The target was the NAD(P)H oxidoreductase YRKL from Campylobacter.

Target sequence: MTQVYGGGDIDAAREQELIRAHDALVLQFPLHNFSCPPILKSWIDAVMTHGFAYGRGSDGIAGRKVALAVTAGIKKNDYCPQGRYHFSLREVLTPFELAFKYYFRADYRDFFAFYGAEETPGVDYVSSQDDLECGAREYAEFLRNLG

Starting minibinder sequence: MSIEEFERLIESAENPAEAVFYLGIAFPLHPIPPGLIPPVTQENPDGSKILIIGASYNYEEFDEELSEEERERRREIMRRLLAVFRRRWERLYQ

Computed backbone of the complex, before any changes:
Amino acid sequence: MTQVYGGGDIDAAREQELIRAHDALVLQFPLHNFSCPPILKSWIDAVMTHGFAYGRGSDGIAGRKVALAVTAGIKKNDYCPQGRYHFSLREVLTPFELAFKYYFRADYRDFFAFYGAEETPGVDYVSSQDDLECGAREYAEFLRNLG
Amino acid sequence: MSIEEFERLIESAENPAEAVFYLGIAFPLHPIPPGLIPPVTQENPDGSKILIIGASYNYEEFDEELSEEERERRREIMRRLLAVFRRRWERLYQ
Repeated sequence: MTQVYGGGDIDAAREQELIRAHDALVLQFPLHNFSCPPILKSWIDAVMTHGFAYGRGSDGIAGRKVALAVTAGIKKNDYCPQGRYHFSLREVLTPFELAFKYYFRADYRDFFAFYGAEETPGVDYVSSQDDLECGAREYAEFLRNLG
Repeated sequence: MSIEEFERLIESAENPAEAVFYLGIAFPLHPIPPGLIPPVTQENPDGSKILIIGASYNYEEFDEELSEEERERRREIMRRLLAVFRRRWERLYQ
């Protein structure tokens, strides 16, 4: 069981076995307050352990393809030196790049981003069906190219 | 888009990655129980496997200002979307 569901603890060994059974890892999350949901941070902290993700001889993440998939309220033009947030989305995601690319030594493949996520279905929705379908196809293509 | 349209998108998705995109990327801020979205395996044509670990926000983090009626409405919406996802896609991963 790979899920932390209904109050269960994260079983690091099982999650590590799951990661080893795959060629690539993608962390998919909404960007909120410029970071990931707390449960994903907990998963990272519990699963990325000494001897698996870092430390001498660790091979759980080193060389493995890792990427992010992010969305939620992201306006592309806000993430630049002249934009509302001053920093690019890549710069905002630096903590993940530091951890996975430089500390865990993954083959870090940057990220996929969807600009225009629906925050509250039926209330605050601003993306068209075509936009969502296009986003979904782009995501699937990004994943295909991780090969 | 309406909830029914989102339900159709999730159900009609061509692969697990597209379905999880609609559920987890398109709907990031929902009052749902704390937890990860069920992990998904996307298989590439060359046979390589991609593990997707998805997350959603805890509804307790979402908005303390919501009335209980609005919280329950949002819970019901998410239950509907998760039910569609689980019916079609969760078994593919196991």

Every structure and outcome here reflects how a prediction model saw the interface, and none was measured in a lab.

## Candidate 1: Ile50Leu

We begin in the binder's second strand, where Ile50Leu ranked about level with the start. Isoleucine had rested against the target's Ala24, Val26, Leu143 and Leu146. Leucine, similarly hydrophobic but branched differently, kept all but Val26, which apparently sufficed. The start remained the best design so far.

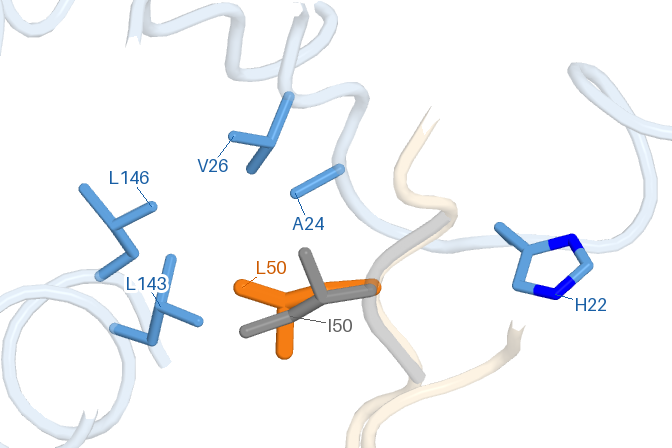
Ile50Leu near target Ala24, Val26, Leu143 and Leu146, with the old side chain gray, the new one orange and target residues blue. These views use one predicted model apiece and draw its polar contacts as dashes; only those that persist from model to model count as bonds in the text.

## Candidate 2: Ile53Met

Further along that strand, Ile53Met had a neutral predicted effect. Methionine still touched target Trp43 and also reached Leu27. The backbone hydrogen bonds to target Val26 and Gln28 survived, and may have mattered more than side-chain shape.

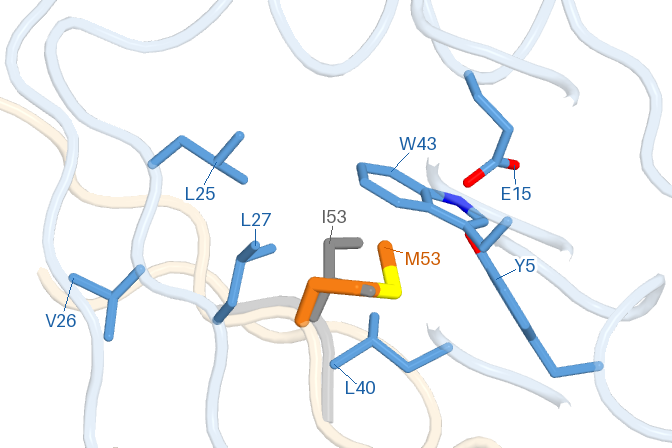
Ile53Met beside target Val26, Leu27 and Trp43.

## Candidate 3: Ile50Thr

Ile50Thr left the ranking essentially unchanged. The smaller, more polar threonine held target Ala24 and Val26 but lost Leu143 and Leu146, while binder Asn44 let go of target Leu143 and Arg144. Threonine suits strands, which might explain the tolerance.

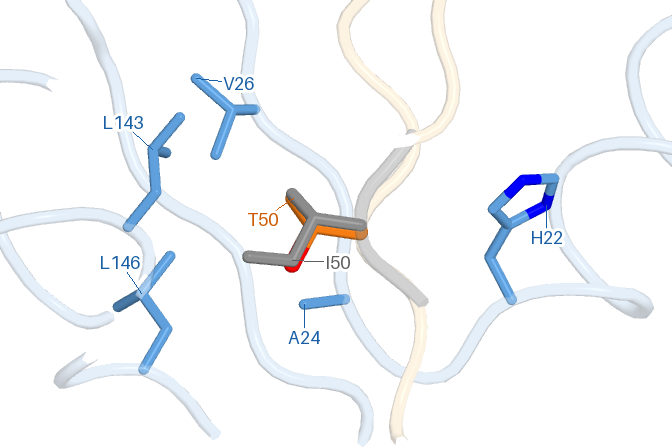
Ile50Thr with target Ala24, Val26, Leu143 and Leu146.

## Candidate 4: Leu36Gln

Now to a binder loop, where Leu36Gln ranked about the same as the start. Leucine had nestled against target Tyr5, Ile39 and Trp43, whereas polar glutamine found no lasting partner. Binder Ile53 picked up target Leu27, though whether that compensated was unclear.

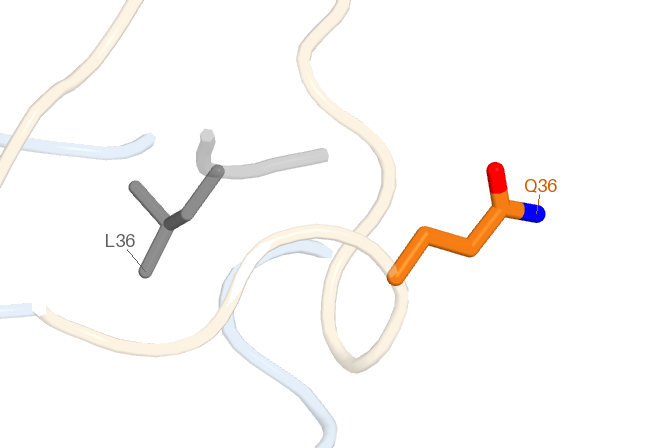
Leu36Gln, with the old binder overlaid on the new pose and no target residue near enough to draw.

## Candidate 5: Leu36Val

With Leu36Val, the predicted effect was again neutral. Valine was hydrophobic but shorter, and it lost the same three target contacts as glutamine. Together, the two candidates suggested that the ranking depended little on this leucine.

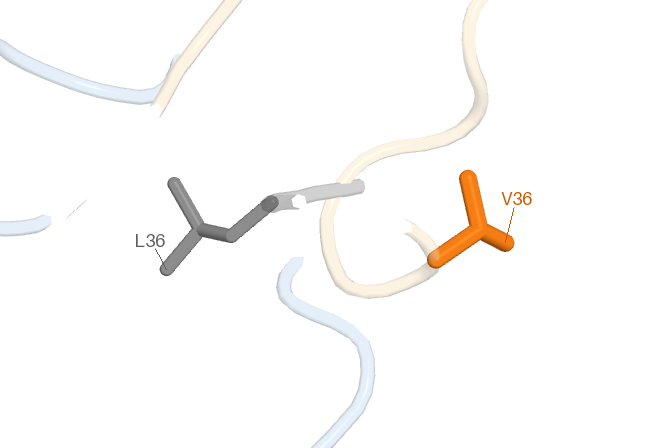
Leu36Val, with the old binder superimposed on the new pose and no target residue within drawing range.

## Candidate 6: Tyr22Leu

In the binder's second helix, Tyr22Leu ranked neither better nor worse. The tyrosine ring had lain against target Leu132 and Ala136, and leucine only grazed them. A full aromatic contact therefore seemed optional here.

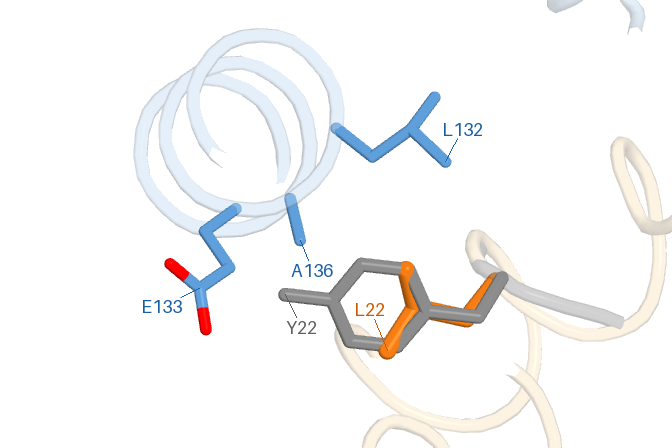
Tyr22Leu near target Leu132, Glu133 and Ala136.

## Candidate 7: Phe21Arg

Next door, Phe21Arg ranked worse and was not carried forward. Phenylalanine had occupied a largely hydrophobic patch formed by target Phe112, Phe114, Leu132, Gly135, Ala136 and Tyr139. Arginine kept only Tyr139 and lay against Ala140 and Leu143 instead.

Its neighbours were affected too: binder Ala17, Glu18 and Ile25 lost their respective contacts with target Tyr139, Ala136 and Thr71, although Ile25 and binder Gln42 gained others. Burying a charge among nonpolar groups is costly, so arginine probably turned away from the patch and unsettled the helix's fit.

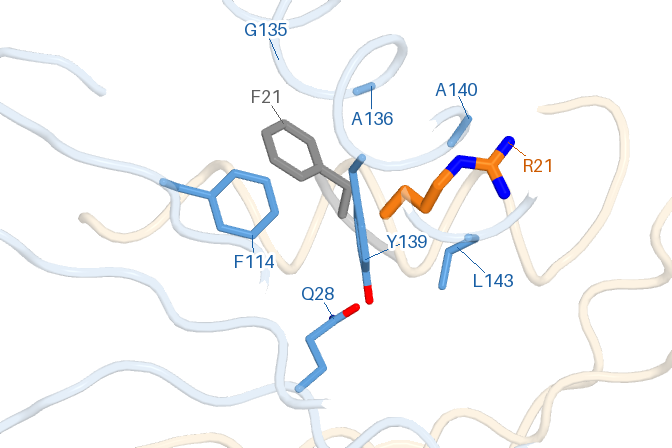
Phe21Arg among target Phe114, Ala136, Tyr139, Ala140 and Leu143.

## Candidate 8: Phe6Leu

Over in the binder's first helix, Phe6Leu made no appreciable difference to the ranking. The ring had touched target Glu118 and Leu132, while leucine made no consistent contact. This phenylalanine appeared more dispensable than binder Phe21.

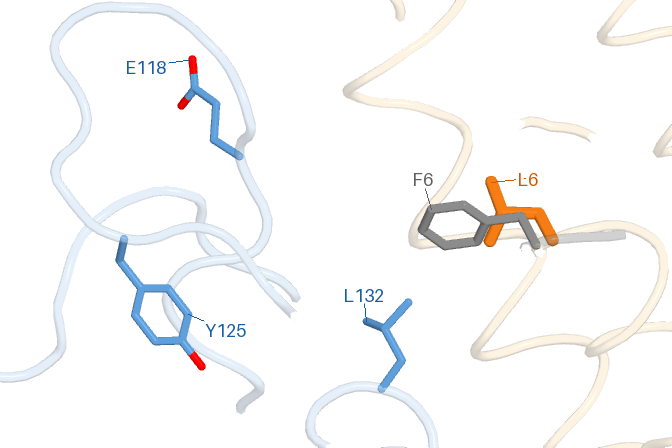
Phe6Leu with target Glu118, Tyr125 and Leu132.

## Candidate 9: Phe6Tyr

Phe6Tyr also came out even with the start. Tyrosine preserved the ring and its contact with target Leu132, but lost Glu118. Its added hydroxyl formed no hydrogen bond to the target.

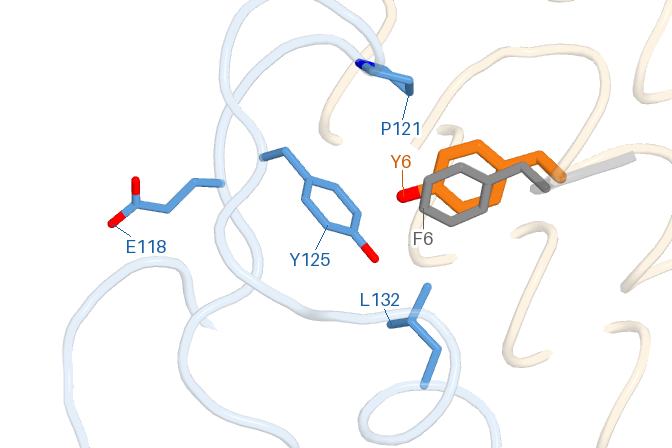
Phe6Tyr near target Glu118, Pro121, Tyr125 and Leu132.

## Candidate 10: Leu9Phe

One helical turn along, the predicted effect of Leu9Phe was neutral. Both side chains leaned on target Gln129 and Glu133, polar partners that presumably offered a larger hydrophobe little. New contacts elsewhere included a hydrogen bond from binder Lys49 to the backbone of target Ala21.

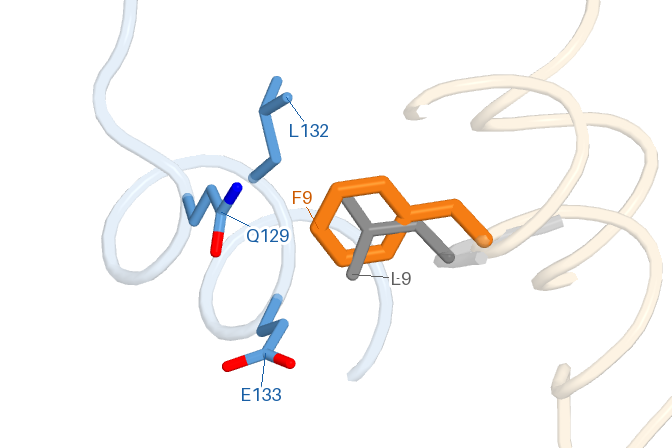
Leu9Phe beside target Gln129, Leu132 and Glu133.

## Candidate 11: Phe27Arg

Back in the second helix, Phe27Arg ranked much like the start. The contact with target Pro121 disappeared, and arginine merely brushed Pro30 and Glu118. Compare binder position 21: the same substitution was tolerated here, probably because this ring had filled no comparable hydrophobic patch.

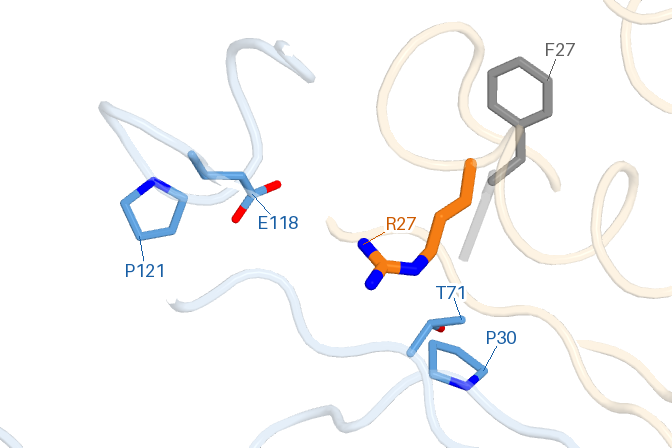
Phe27Arg with target Pro30, Glu118 and Pro121.

## Candidate 12: Leu9Pro

Leu9Pro had no clear predicted effect. Where leucine had met target Gln129 and Glu133, proline just skimmed Gln129. Proline usually disrupts helices, so the result hinted that this part of the first helix contributed little.

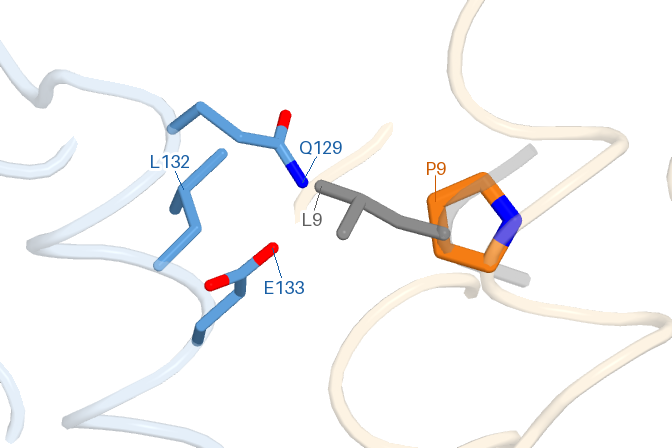
Leu9Pro near target Gln129, Leu132 and Glu133.

## Candidate 13: Pro28Gln

Pro28Gln, in the binder's second helix, ranked better and became the best design so far. Proline had sat against target Pro30 and Ala72. Glutamine kept Pro30, gave up Ala72 and formed a hydrogen bond to target Thr71.

Its amide can both donate and accept hydrogen bonds, which proline's ring cannot, so that polar match plausibly helped. Removing proline may also have eased the helix, and this candidate could not separate the two explanations.

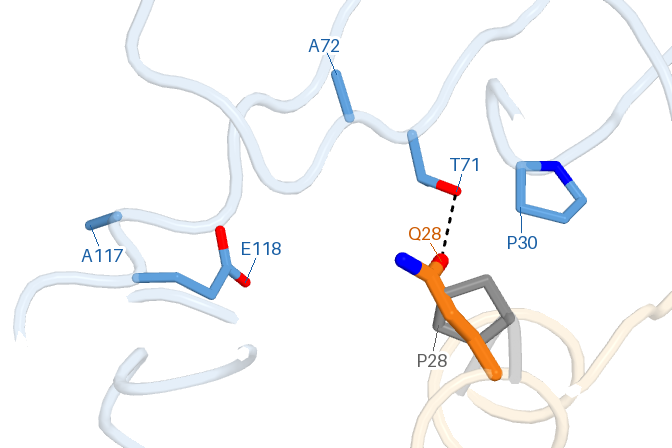
Pro28Gln beside target Pro30, Thr71, Ala72 and Ala117.

## Candidate 14: Tyr59His

Added on top of Pro28Gln, the loop edit Tyr59His left the ranking about where it was. Tyrosine had touched target His32, a contact the smaller histidine did not sustain. Binder Met1 and Leu29 meanwhile reached target Glu119, but the edit was not kept.

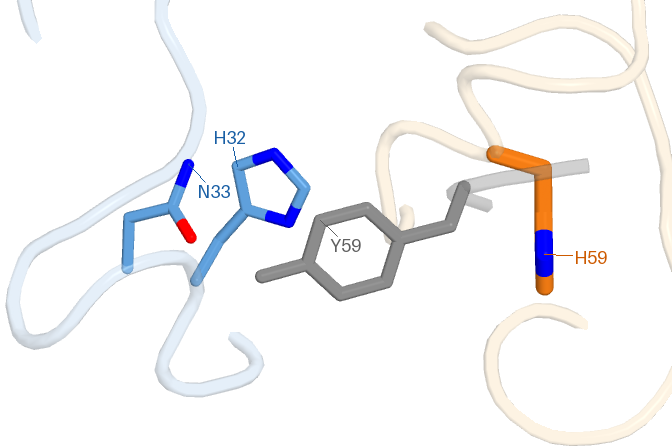
Tyr59His near target His32 and Asn33.

## Candidate 15: Phe6Met

Phe6Met ranked alongside the best design so far. Flexible methionine took over the ring's contact with target Leu132, which binder Leu9 now touched as well. Leucine, tyrosine and methionine had thus all been tolerated at position 6.

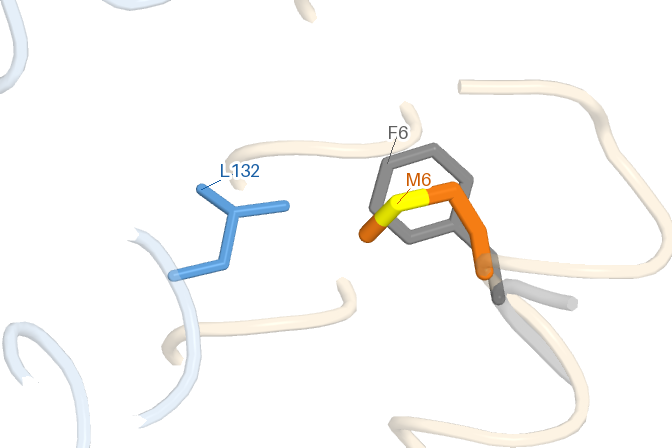
Phe6Met beside target Leu132.

## Candidate 16: Leu51Ile

For Leu51Ile, in the second strand, the predicted effect was neutral. Isoleucine lost target Leu18 and Ile19 but retained His22 and Leu25. Its backbone remained hydrogen bonded to target Ala24 and Val26, and that pairing probably kept the strand seated.

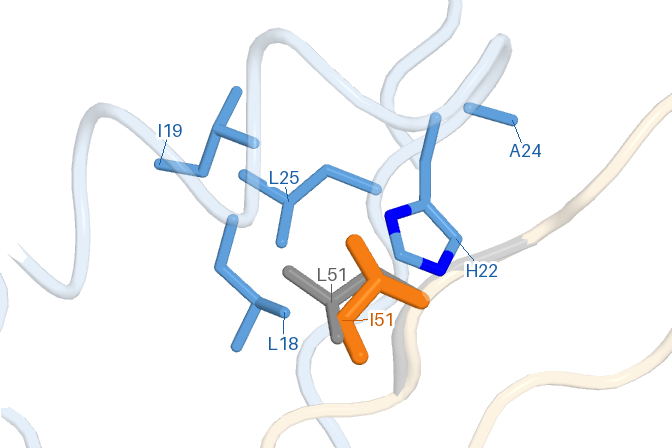
Leu51Ile among target Leu18, Ile19, His22 and Leu25.

## Candidate 17: Tyr57Trp

In the loop after that strand, Tyr57Trp ranked about equal to the best design so far. Tryptophan preserved the contacts with target His32, Pro37 and Pro38 and added a hydrogen bond to His32. Either aromatic seemed adequate, and the extra bond brought no evident benefit.

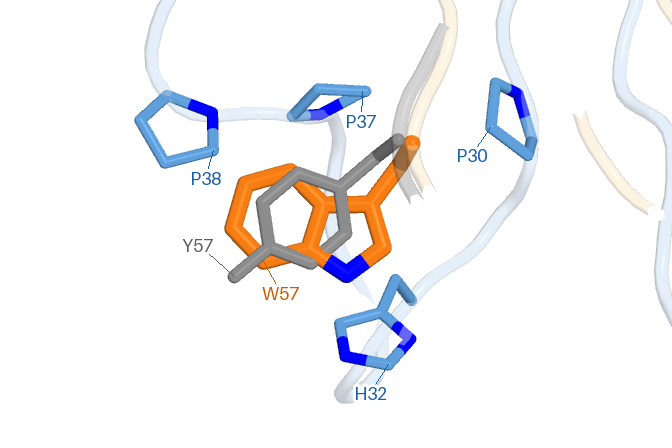
Tyr57Trp with target His32, Pro37 and Pro38.

## Candidate 18: Trp89Leu

Trp89Leu, in the binder's third helix, had a positive predicted effect and was kept. Neither side chain was in regular contact with the target. Binder Leu9 gained target Leu132 and binder Leu29 gained target Glu119, but each contact had also appeared in a neutral candidate. The contacts thus left the result unexplained, and a change in the binder's own packing was only a possibility.

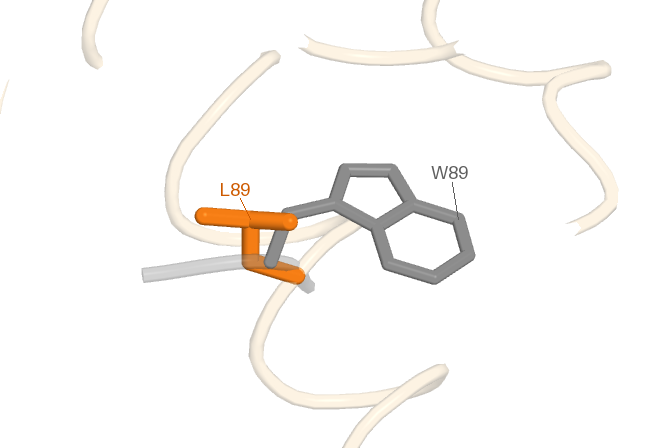
Trp89Leu, with no target residue close enough to be shown.

## What the predictions favored

The best design overall carried Pro28Gln/Trp89Leu and ranked far better than the start.

Final sequence: MSIEEFERLIESAENPAEAVFYLGIAFQLHPIPPGLIPPVTQENPDGSKILIIGASYNYEEFDEELSEEERERRREIMRRLLAVFRRRLERLYQ

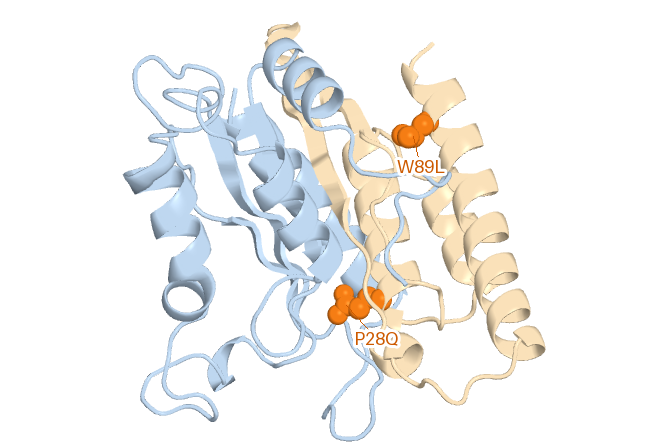
The final complex, with the target pale blue, the binder pale orange and the Pro28Gln/Trp89Leu side chains as orange spheres.

So what did this target want? In the predictions, binder Lys49, Leu51, Ile53 and Ala55 paired backbone to backbone with the target stretch from Asp23 to Gln28. Strand-compatible replacements at binder positions 50, 51 and 53 were tolerated, as was tryptophan for tyrosine at 57. Edits at binder positions 6, 9, 22, 27, 36 and 59 changed little, even when contacts vanished.

The clearest interface preferences lay in the binder's second helix. The predictions favored a hydrophobic ring at position 21, facing target Phe112, Phe114 and Tyr139, and glutamine at position 28, within hydrogen-bonding reach of target Thr71. Away from the interface, they preferred leucine to tryptophan at binder position 89. What they argued against was arginine, and by inference other charged side chains, in place of binder Phe21.